Student: The target is 5-carboxymethyl-2-hydroxymuconate Delta-isomerase: MPQITVDYSAELDDSFDRRGFALALHPLVAETVTTKIAACKTRFRRVEDFVAGDAAAGDAVLHISIAMLPGRSEETKARLTSSVLELAAAHLGPGPDVTVHASAETRDLDPSYDKR

The starting nanobody is: QWQLVESGGGLVQAGGSLRLSCTASGFTISSYHMGWYRQTAGNEREWVAFIISSGRTYYADSVKGRFTISRDNAKNTVYLQMNSLKPEDTAVYYCAAQDRDPFRITHWGQGTPVTVSS

Computed backbone of the complex, before any changes:
Amino acid sequence: MPQITVDYSAELDDSFDRRGFALALHPLVAETVTTKIAACKTRFRRVEDFVAGDAAAGDAVLHISIAMLPGRSEETKARLTSSVLELAAAHLGPGPDVTVHASAETRDLDPSYDKR
Amino acid sequence: QWQLVESGGGLVQAGGSLRLSCTASGFTISSYHMGWYRQTAGNEREWVAFIISSGRTYYADSVKGRFTISRDNAKNTVYLQMNSLKPEDTAVYYCAAQDRDPFRITHWGQGTPVTVSS
Repeated sequence: MPQITVDYSAELDDSFDRRGFALALHPLVAETVTTKIAACKTRFRRVEDFVAGDAAAGDAVLHISIAMLPGRSEETKARLTSSVLELAAAHLGPGPDVTVHASAETRDLDPSYDKR
Repeated sequence: QWQLVESGGGLVQAGGSLRLSCTASGFTISSYHMGWYRQTAGNEREWVAFIISSGRTYYADSVKGRFTISRDNAKNTVYLQMNSLKPEDTAVYYCAAQDRDPFRITHWGQGTPVTVSS
């Protein structure tokens, strides 16, 4: 049931190993929140245009949203988002002049959630 | 006031081993992600190995199974054990610290040259 969305800016096209990240992410999520790897789905959405703060040039954005059924503790959610950001850092290929604004959050799936 | 200092580079025959060390002064590495990069003449710096603050390790495909990165936070030091060295591993090796917020390499070492002769 984890539905994972990764927004990443165009500056990361060549440096962000998206497939490698997702394949490492799914075991991490499954272990952290006690679910099956096969239940994890990750989609990547390329952000065509963004502005950070005062519009400094050379910045990039990466935001990870992990939607799950409710019931996990705040501690588990915080451990997940922290671990996910650490994993993301490993899958970025930072040049010395790229600054990446990375963030992660969890979200509770609506009670209407269903899957096949 | 802060610096990263690499050591352990040198000349080695193909098939040999070297252990690189990278010691920080003026800051503590425990909250940083640490990496090793290498650069040959006329080329861009390439990522080799990465160890995140929690201790998980990642490697470039060209070095998997041959190189091992580790950290000792008590000694403020990161290591790169390089086994089964090949001539294509010849490069200047750099240690780097990546800040966790935002992700940016904020500290680079000056580099230690490694030459692997055939």

Tutor: All structures and binding effects discussed here are computed predictions, not experimental measurements.

Student: Numbering each chain sequentially, what does Gln98Leu do in the binder's CDR3? The glutamine only grazes target Ala89.

Tutor: The predicted effect is negative, so the starting design remains the template, the best so far and the base for further mutations. The mutant has no reliable pose to explain why.

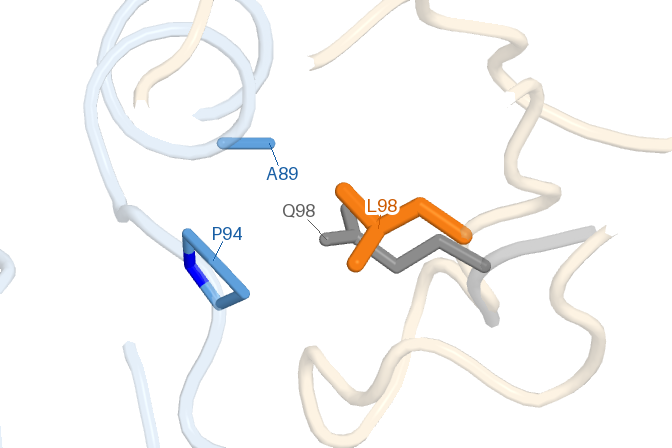
Gln98Leu near target Ala89 and Pro94, with the old side chain gray, the new one orange and target residues blue. Only one of the repeated predictions is pictured each time, with dashes for its possible hydrogen bonds; only those that persist from model to model count as bonds in the text.

Student: What about Arg104Leu/Ile105Met, also in CDR3? The arginine rests against target Thr99, and the isoleucine against target Pro94.

Tutor: This mutant comes out behind the template in the prediction. Its placement is uncertain, and neither mutation can be blamed separately.

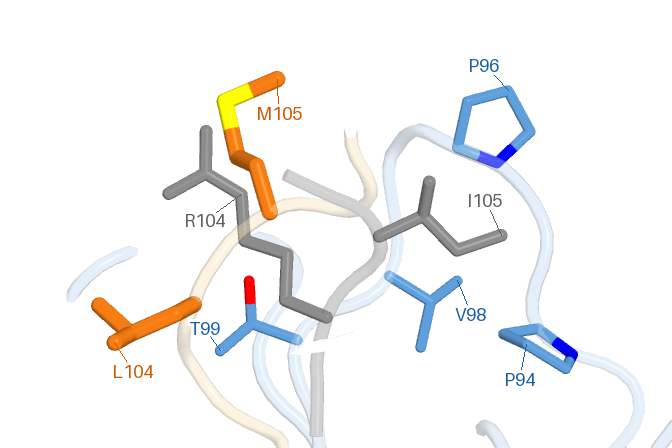
Arg104Leu/Ile105Met laid onto the template's pose, with target Pro94, Pro96, Val98 and Thr99.

Student: And Phe103Leu? This CDR3 phenylalanine nestles among target Leu85, Ala88, Ala89, Leu92 and Ala102, and its backbone hydrogen-bonds to that of target Val100.

Tutor: The effect is predicted to be negative. The new contacts are unclear, but leucine may be too small for that hydrophobic patch.

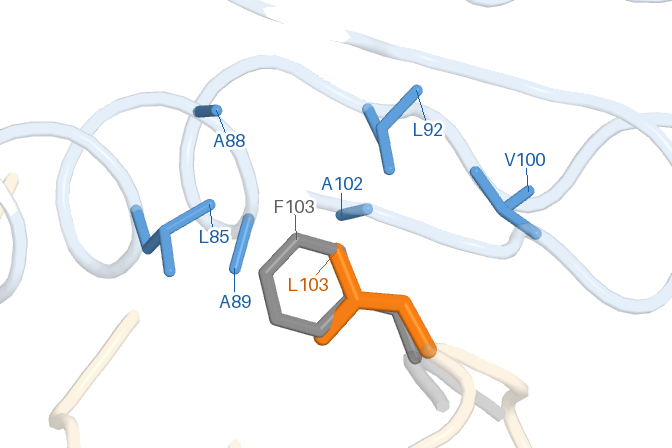
Phe103Leu with target Leu85, Ala88, Ala89, Leu92, Val100 and Ala102.

Student: How does Gln98Tyr fare, replacing the glutamine that brushes target Ala89?

Tutor: It falls behind in the prediction, without a dependable pose. Neither an aliphatic nor an aromatic replacement improves on glutamine here.

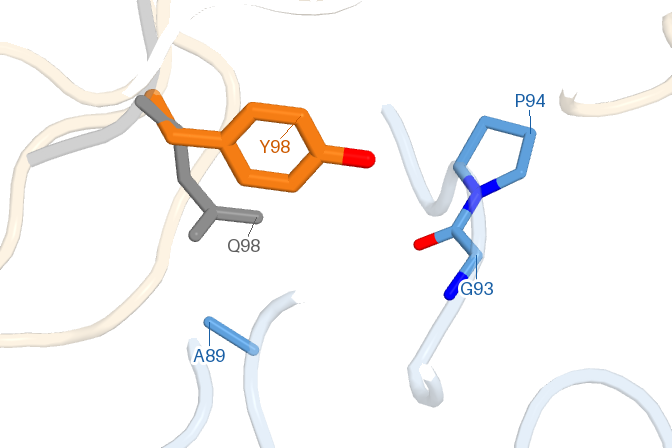
Gln98Tyr with target Ala89, Gly93 and Pro94.

Student: Arg100Tyr changes a CDR3 residue with no lasting target contact. What happens?

Tutor: The predicted effect is negative. The mutant cannot be placed with confidence, and the contacts offer no explanation.

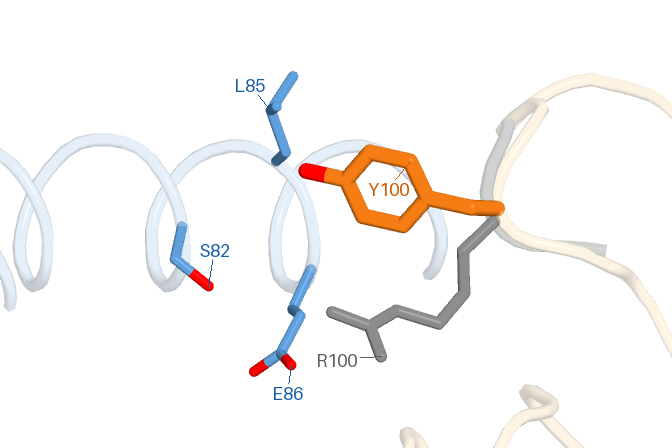
Arg100Tyr laid onto the template's pose, with target Ser82, Leu85 and Glu86.

Student: In CDR2, Phe50 lies against target Ala89 and Ala90. What does Phe50Trp do?

Tutor: It comes out behind in the prediction. Its pose is unresolved, so crowding of the target helix by the larger ring is only a possibility.

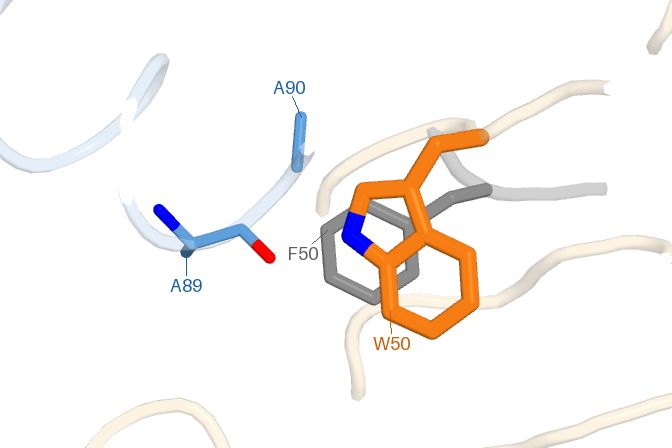
Phe50Trp with target Ala89 and Ala90.

Student: What about Ile52Ser/Pro102Thr? Ile52 in CDR2 touches target Glu86, while Pro102 in CDR3 touches target Thr99 and His101.

Tutor: The predicted effect is strongly positive, and this mutant becomes the template. Binder Ser52 keeps the Glu86 contact and adds a hydrogen bond to it. Binder Thr102 still meets Thr99 and takes over from Phe103 the backbone hydrogen bond with target Val100. Binder Arg56, Phe103 and Arg104 also settle against target Ser83, Val100 and Val98, respectively.

A hydroxyl probably suits the carboxylate better than a hydrocarbon does, and threonine, unlike proline, has a backbone NH to offer a strand. Since the mutations come together, their shares of the gain are unknown.

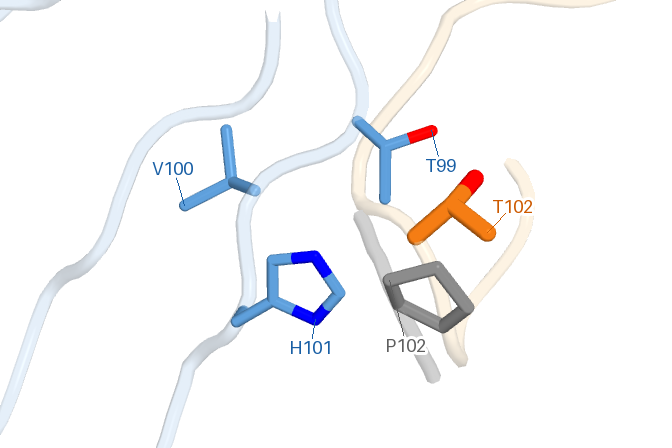
Pro102Thr with target Thr99, Val100 and His101.

Student: In this template, Tyr58 of CDR2 hydrogen-bonds to target Glu86 and leans on both it and Leu87. How does Tyr58Asn do?

Tutor: It lands far behind in the prediction. The asparagine merely skims target Ala90 and His91, and binder framework residue Trp47 loses its contact with both, although binder Arg104 gains packing against target Asp97. Asparagine seems too short to do the work of the ring and its hydroxyl.

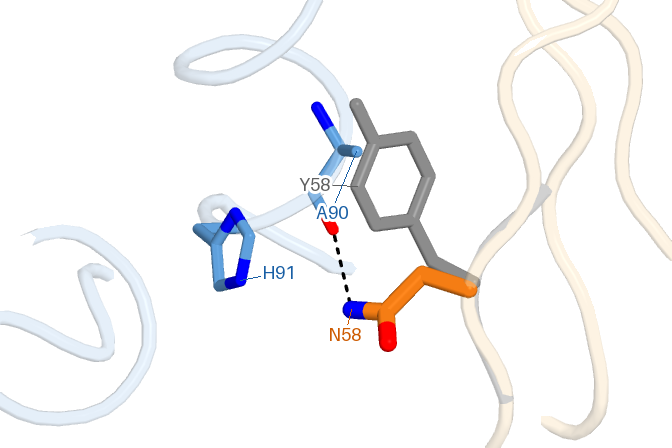
Tyr58Asn with target Ala90 and His91, the old binder laid onto the new pose.

Student: Binder Gln98 now hydrogen-bonds to the backbone of target Ala89. What does Gln98Leu do in this setting?

Tutor: Its predicted effect is strongly negative. Leucine touches Ala89, but its side chain cannot form that bond, which may explain part of the loss. Other contacts shift too: binder Tyr37 trades target Pro94 for a bond to the backbone of target Ala90, and binder Ser54 loses its bond to target Glu86.

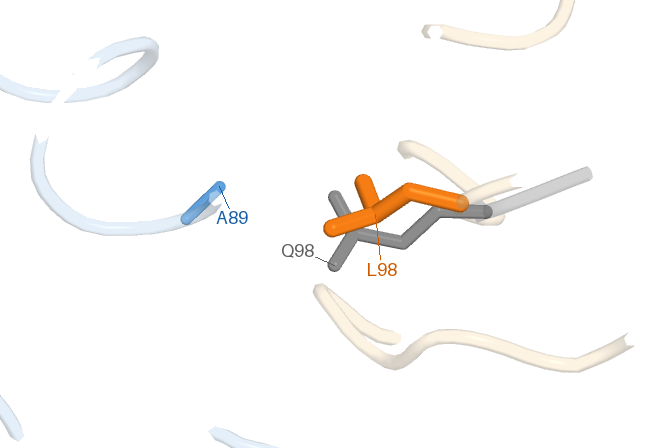
Gln98Leu with target Ala89.

Student: And Arg104Ile? The arginine forms a salt bridge with target Asp97 and lies along target Val98 and Thr99.

Tutor: The prediction puts it behind the template. Isoleucine keeps the Val98 and Thr99 contacts but forfeits the salt bridge, and binder Tyr37 leaves target Pro94. This suggests that the charge contributes something packing alone cannot.

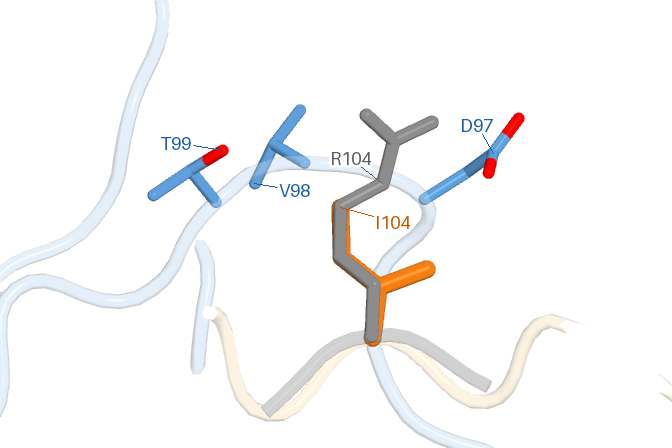
Arg104Ile with target Asp97, Val98 and Thr99.

Student: Arg56 in CDR2 hydrogen-bonds to target Ser82, touches Ser83 and forms a salt bridge with Glu86. What about Arg56Tyr?

Tutor: The predicted effect is negative. The new tyrosine hardly reaches Glu86, binder Tyr58 loses its bond to that glutamate, and binder Trp47 parts from target Ala90 and His91. A neutral ring is probably a poor substitute for a flexible, positive side chain here.

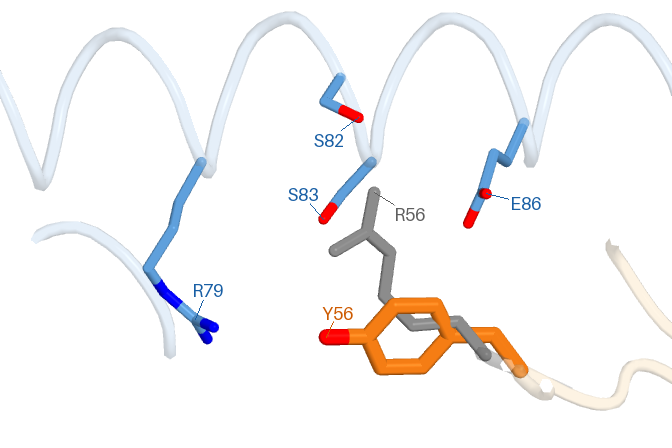
Arg56Tyr with target Arg79, Ser82, Ser83 and Glu86.

Student: Arg56Asn/Thr102Leu replaces that same arginine, along with the threonine that touches target Thr99 and bonds to target Val100. How does it compare?

Tutor: It comes out behind in the prediction. Binder Leu102 preserves the threonine's contacts, as makes sense for a bond between backbones. Binder Asn56 only grazes target Glu86, and binder Ser54 no longer bonds to it. Losing the arginine is the likelier cause, though this pair does not isolate it.

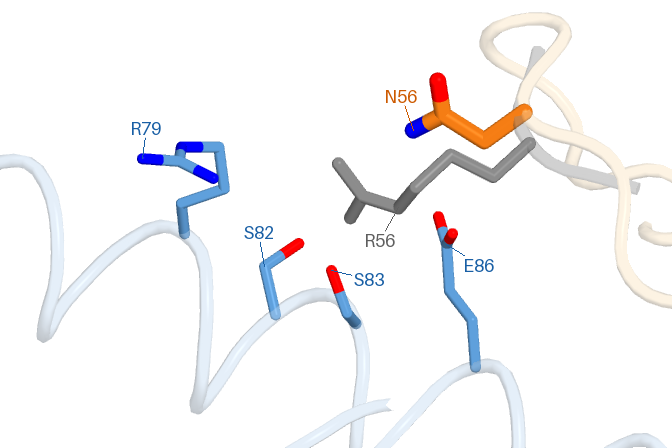
Arg56Asn with target Arg79, Ser82, Ser83 and Glu86.

Student: What of Phe50Val/Tyr58Ile? The phenylalanine covers target Ala89 and Ala90, and the tyrosine bonds to target Glu86 and touches Leu87.

Tutor: A large negative effect is predicted. Binder Val50 reaches only Ala90, while Ile58 sits against target Leu87 and Ala90 with no bond to Glu86. That missing bond would fit the Tyr58Asn result, but the valine may also contribute.

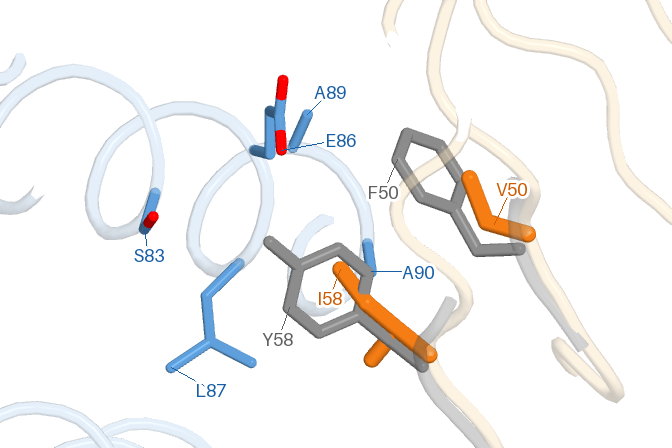
Phe50Val/Tyr58Ile with target Ser83, Glu86, Leu87, Ala89 and Ala90.

Student: How about Arg104Gly, at the arginine that pairs with target Asp97 and runs along Val98 and Thr99?

Tutor: This mutant is far behind in the prediction. Glycine retains just a faint contact with Val98, and binder Tyr37, Ser54 and Arg56 lose contacts too. It gives up packing as well as charge and may loosen the loop, which could explain why it costs more than isoleucine.

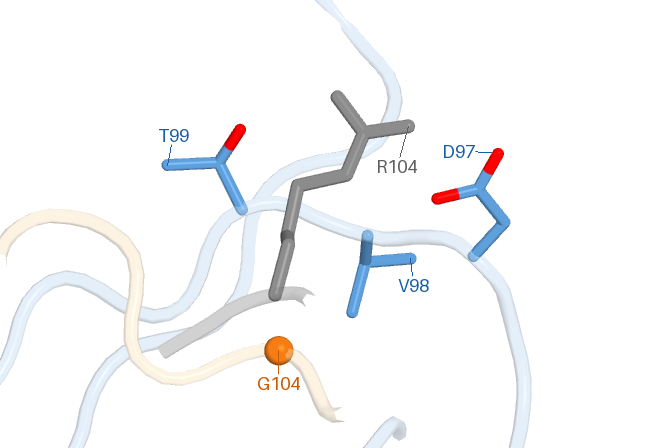
Arg104Gly with target Asp97, Val98 and Thr99.

Student: And Phe50Leu, replacing the ring that rests on target Ala89 and Ala90?

Tutor: It comes out ahead in the prediction and becomes the template. Leucine keeps the Ala90 contact, while binder Gln98 now presses against Ala89. A medium-sized hydrophobic side chain may fit beside this helix more easily than phenylalanine or tryptophan.

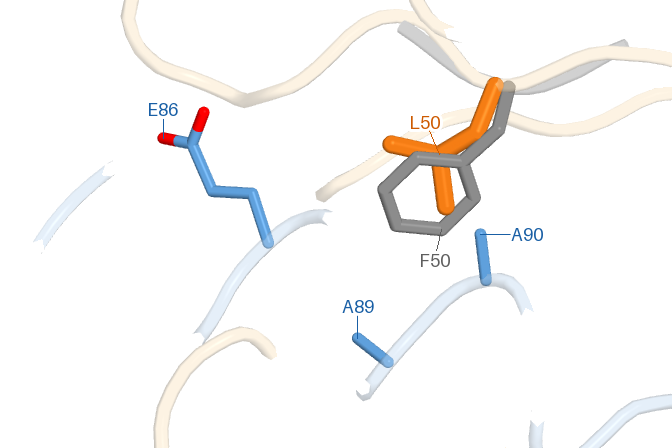
Phe50Leu with target Glu86, Ala89 and Ala90.

Student: His33 in CDR1 makes only glancing contact with target Glu86 and Ala89. What does His33Asn do?

Tutor: The predicted effect is positive, so the mutation joins the template. Asparagine just brushes Ala89, and binder Gln98 loses its packing against that residue. The contacts do not explain the gain.

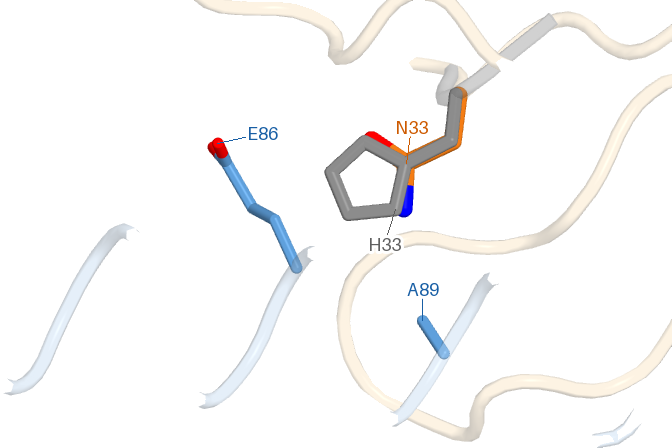
His33Asn with target Glu86 and Ala89.

Student: What about Ser52Gly? The serine touches target Glu86 and hydrogen-bonds to it.

Tutor: It falls far behind the template in the prediction. Glycine scarcely contacts Glu86, and binder Tyr37 loses target Pro94. New packing by binder Tyr58 and Gln98 does not compensate. The serine's hydroxyl therefore seems to matter in its own right, although glycine's flexibility could also hurt.

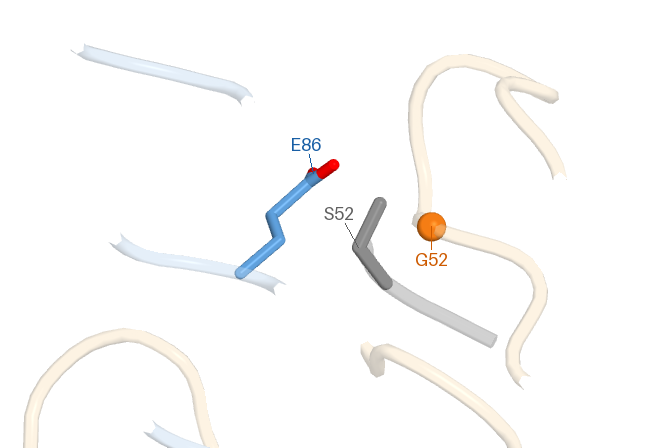
Ser52Gly with target Glu86.

Student: Which design is best overall?

Tutor: His33Asn/Phe50Leu/Ile52Ser/Pro102Thr comes out far ahead of the start in the prediction, with a confidently modelled interface. Its sequence is: QWQLVESGGGLVQAGGSLRLSCTASGFTISSYNMGWYRQTAGNEREWVALISSSGRTYYADSVKGRFTISRDNAKNTVYLQMNSLKPEDTAVYYCAAQDRDTFRITHWGQGTPVTVSS

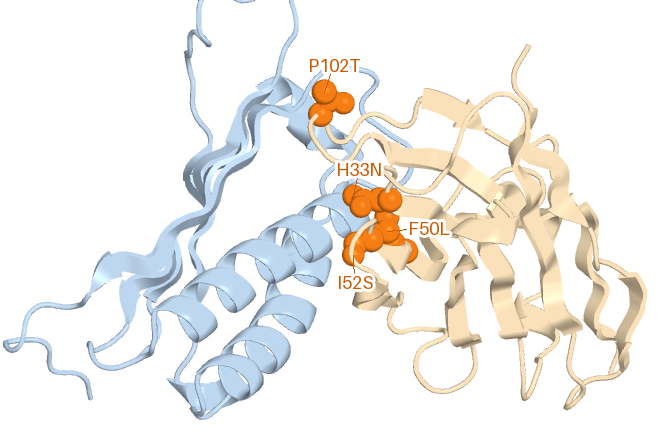
The whole final complex, with the target pale blue, the binder pale orange and the side chains that differ from the start as orange spheres.

Student: What does this target want from a binder?

Tutor: The predictions favor polar CDR2 partners around target Glu86: hydroxyls from binder Ser52, Ser54 and Tyr58, and a positive charge from Arg56. Further along that helix, they favor a medium hydrophobic residue, binder Leu50, against target Ala90, and binder Gln98 bonding to the backbone of target Ala89. Asparagine is preferred to histidine at binder position 33.

In CDR3, they favor a backbone at position 102 that can pair with target Val100, the ring of Phe103 in the hydrophobic patch between helix and strand, and the long, positive Arg104 beside target Asp97. Binder Ile105 and framework residues Tyr37, Arg45 and Trp108 gather around target Pro94, while binder Trp47 covers target Ala90 and His91, though none of these is mutated alone.

The predictions argue against removing the partners of target Glu86 or Asp97, putting leucine or tyrosine at binder position 98, enlarging position 50 to tryptophan, shrinking Phe103 to leucine, or swapping Arg100 for tyrosine.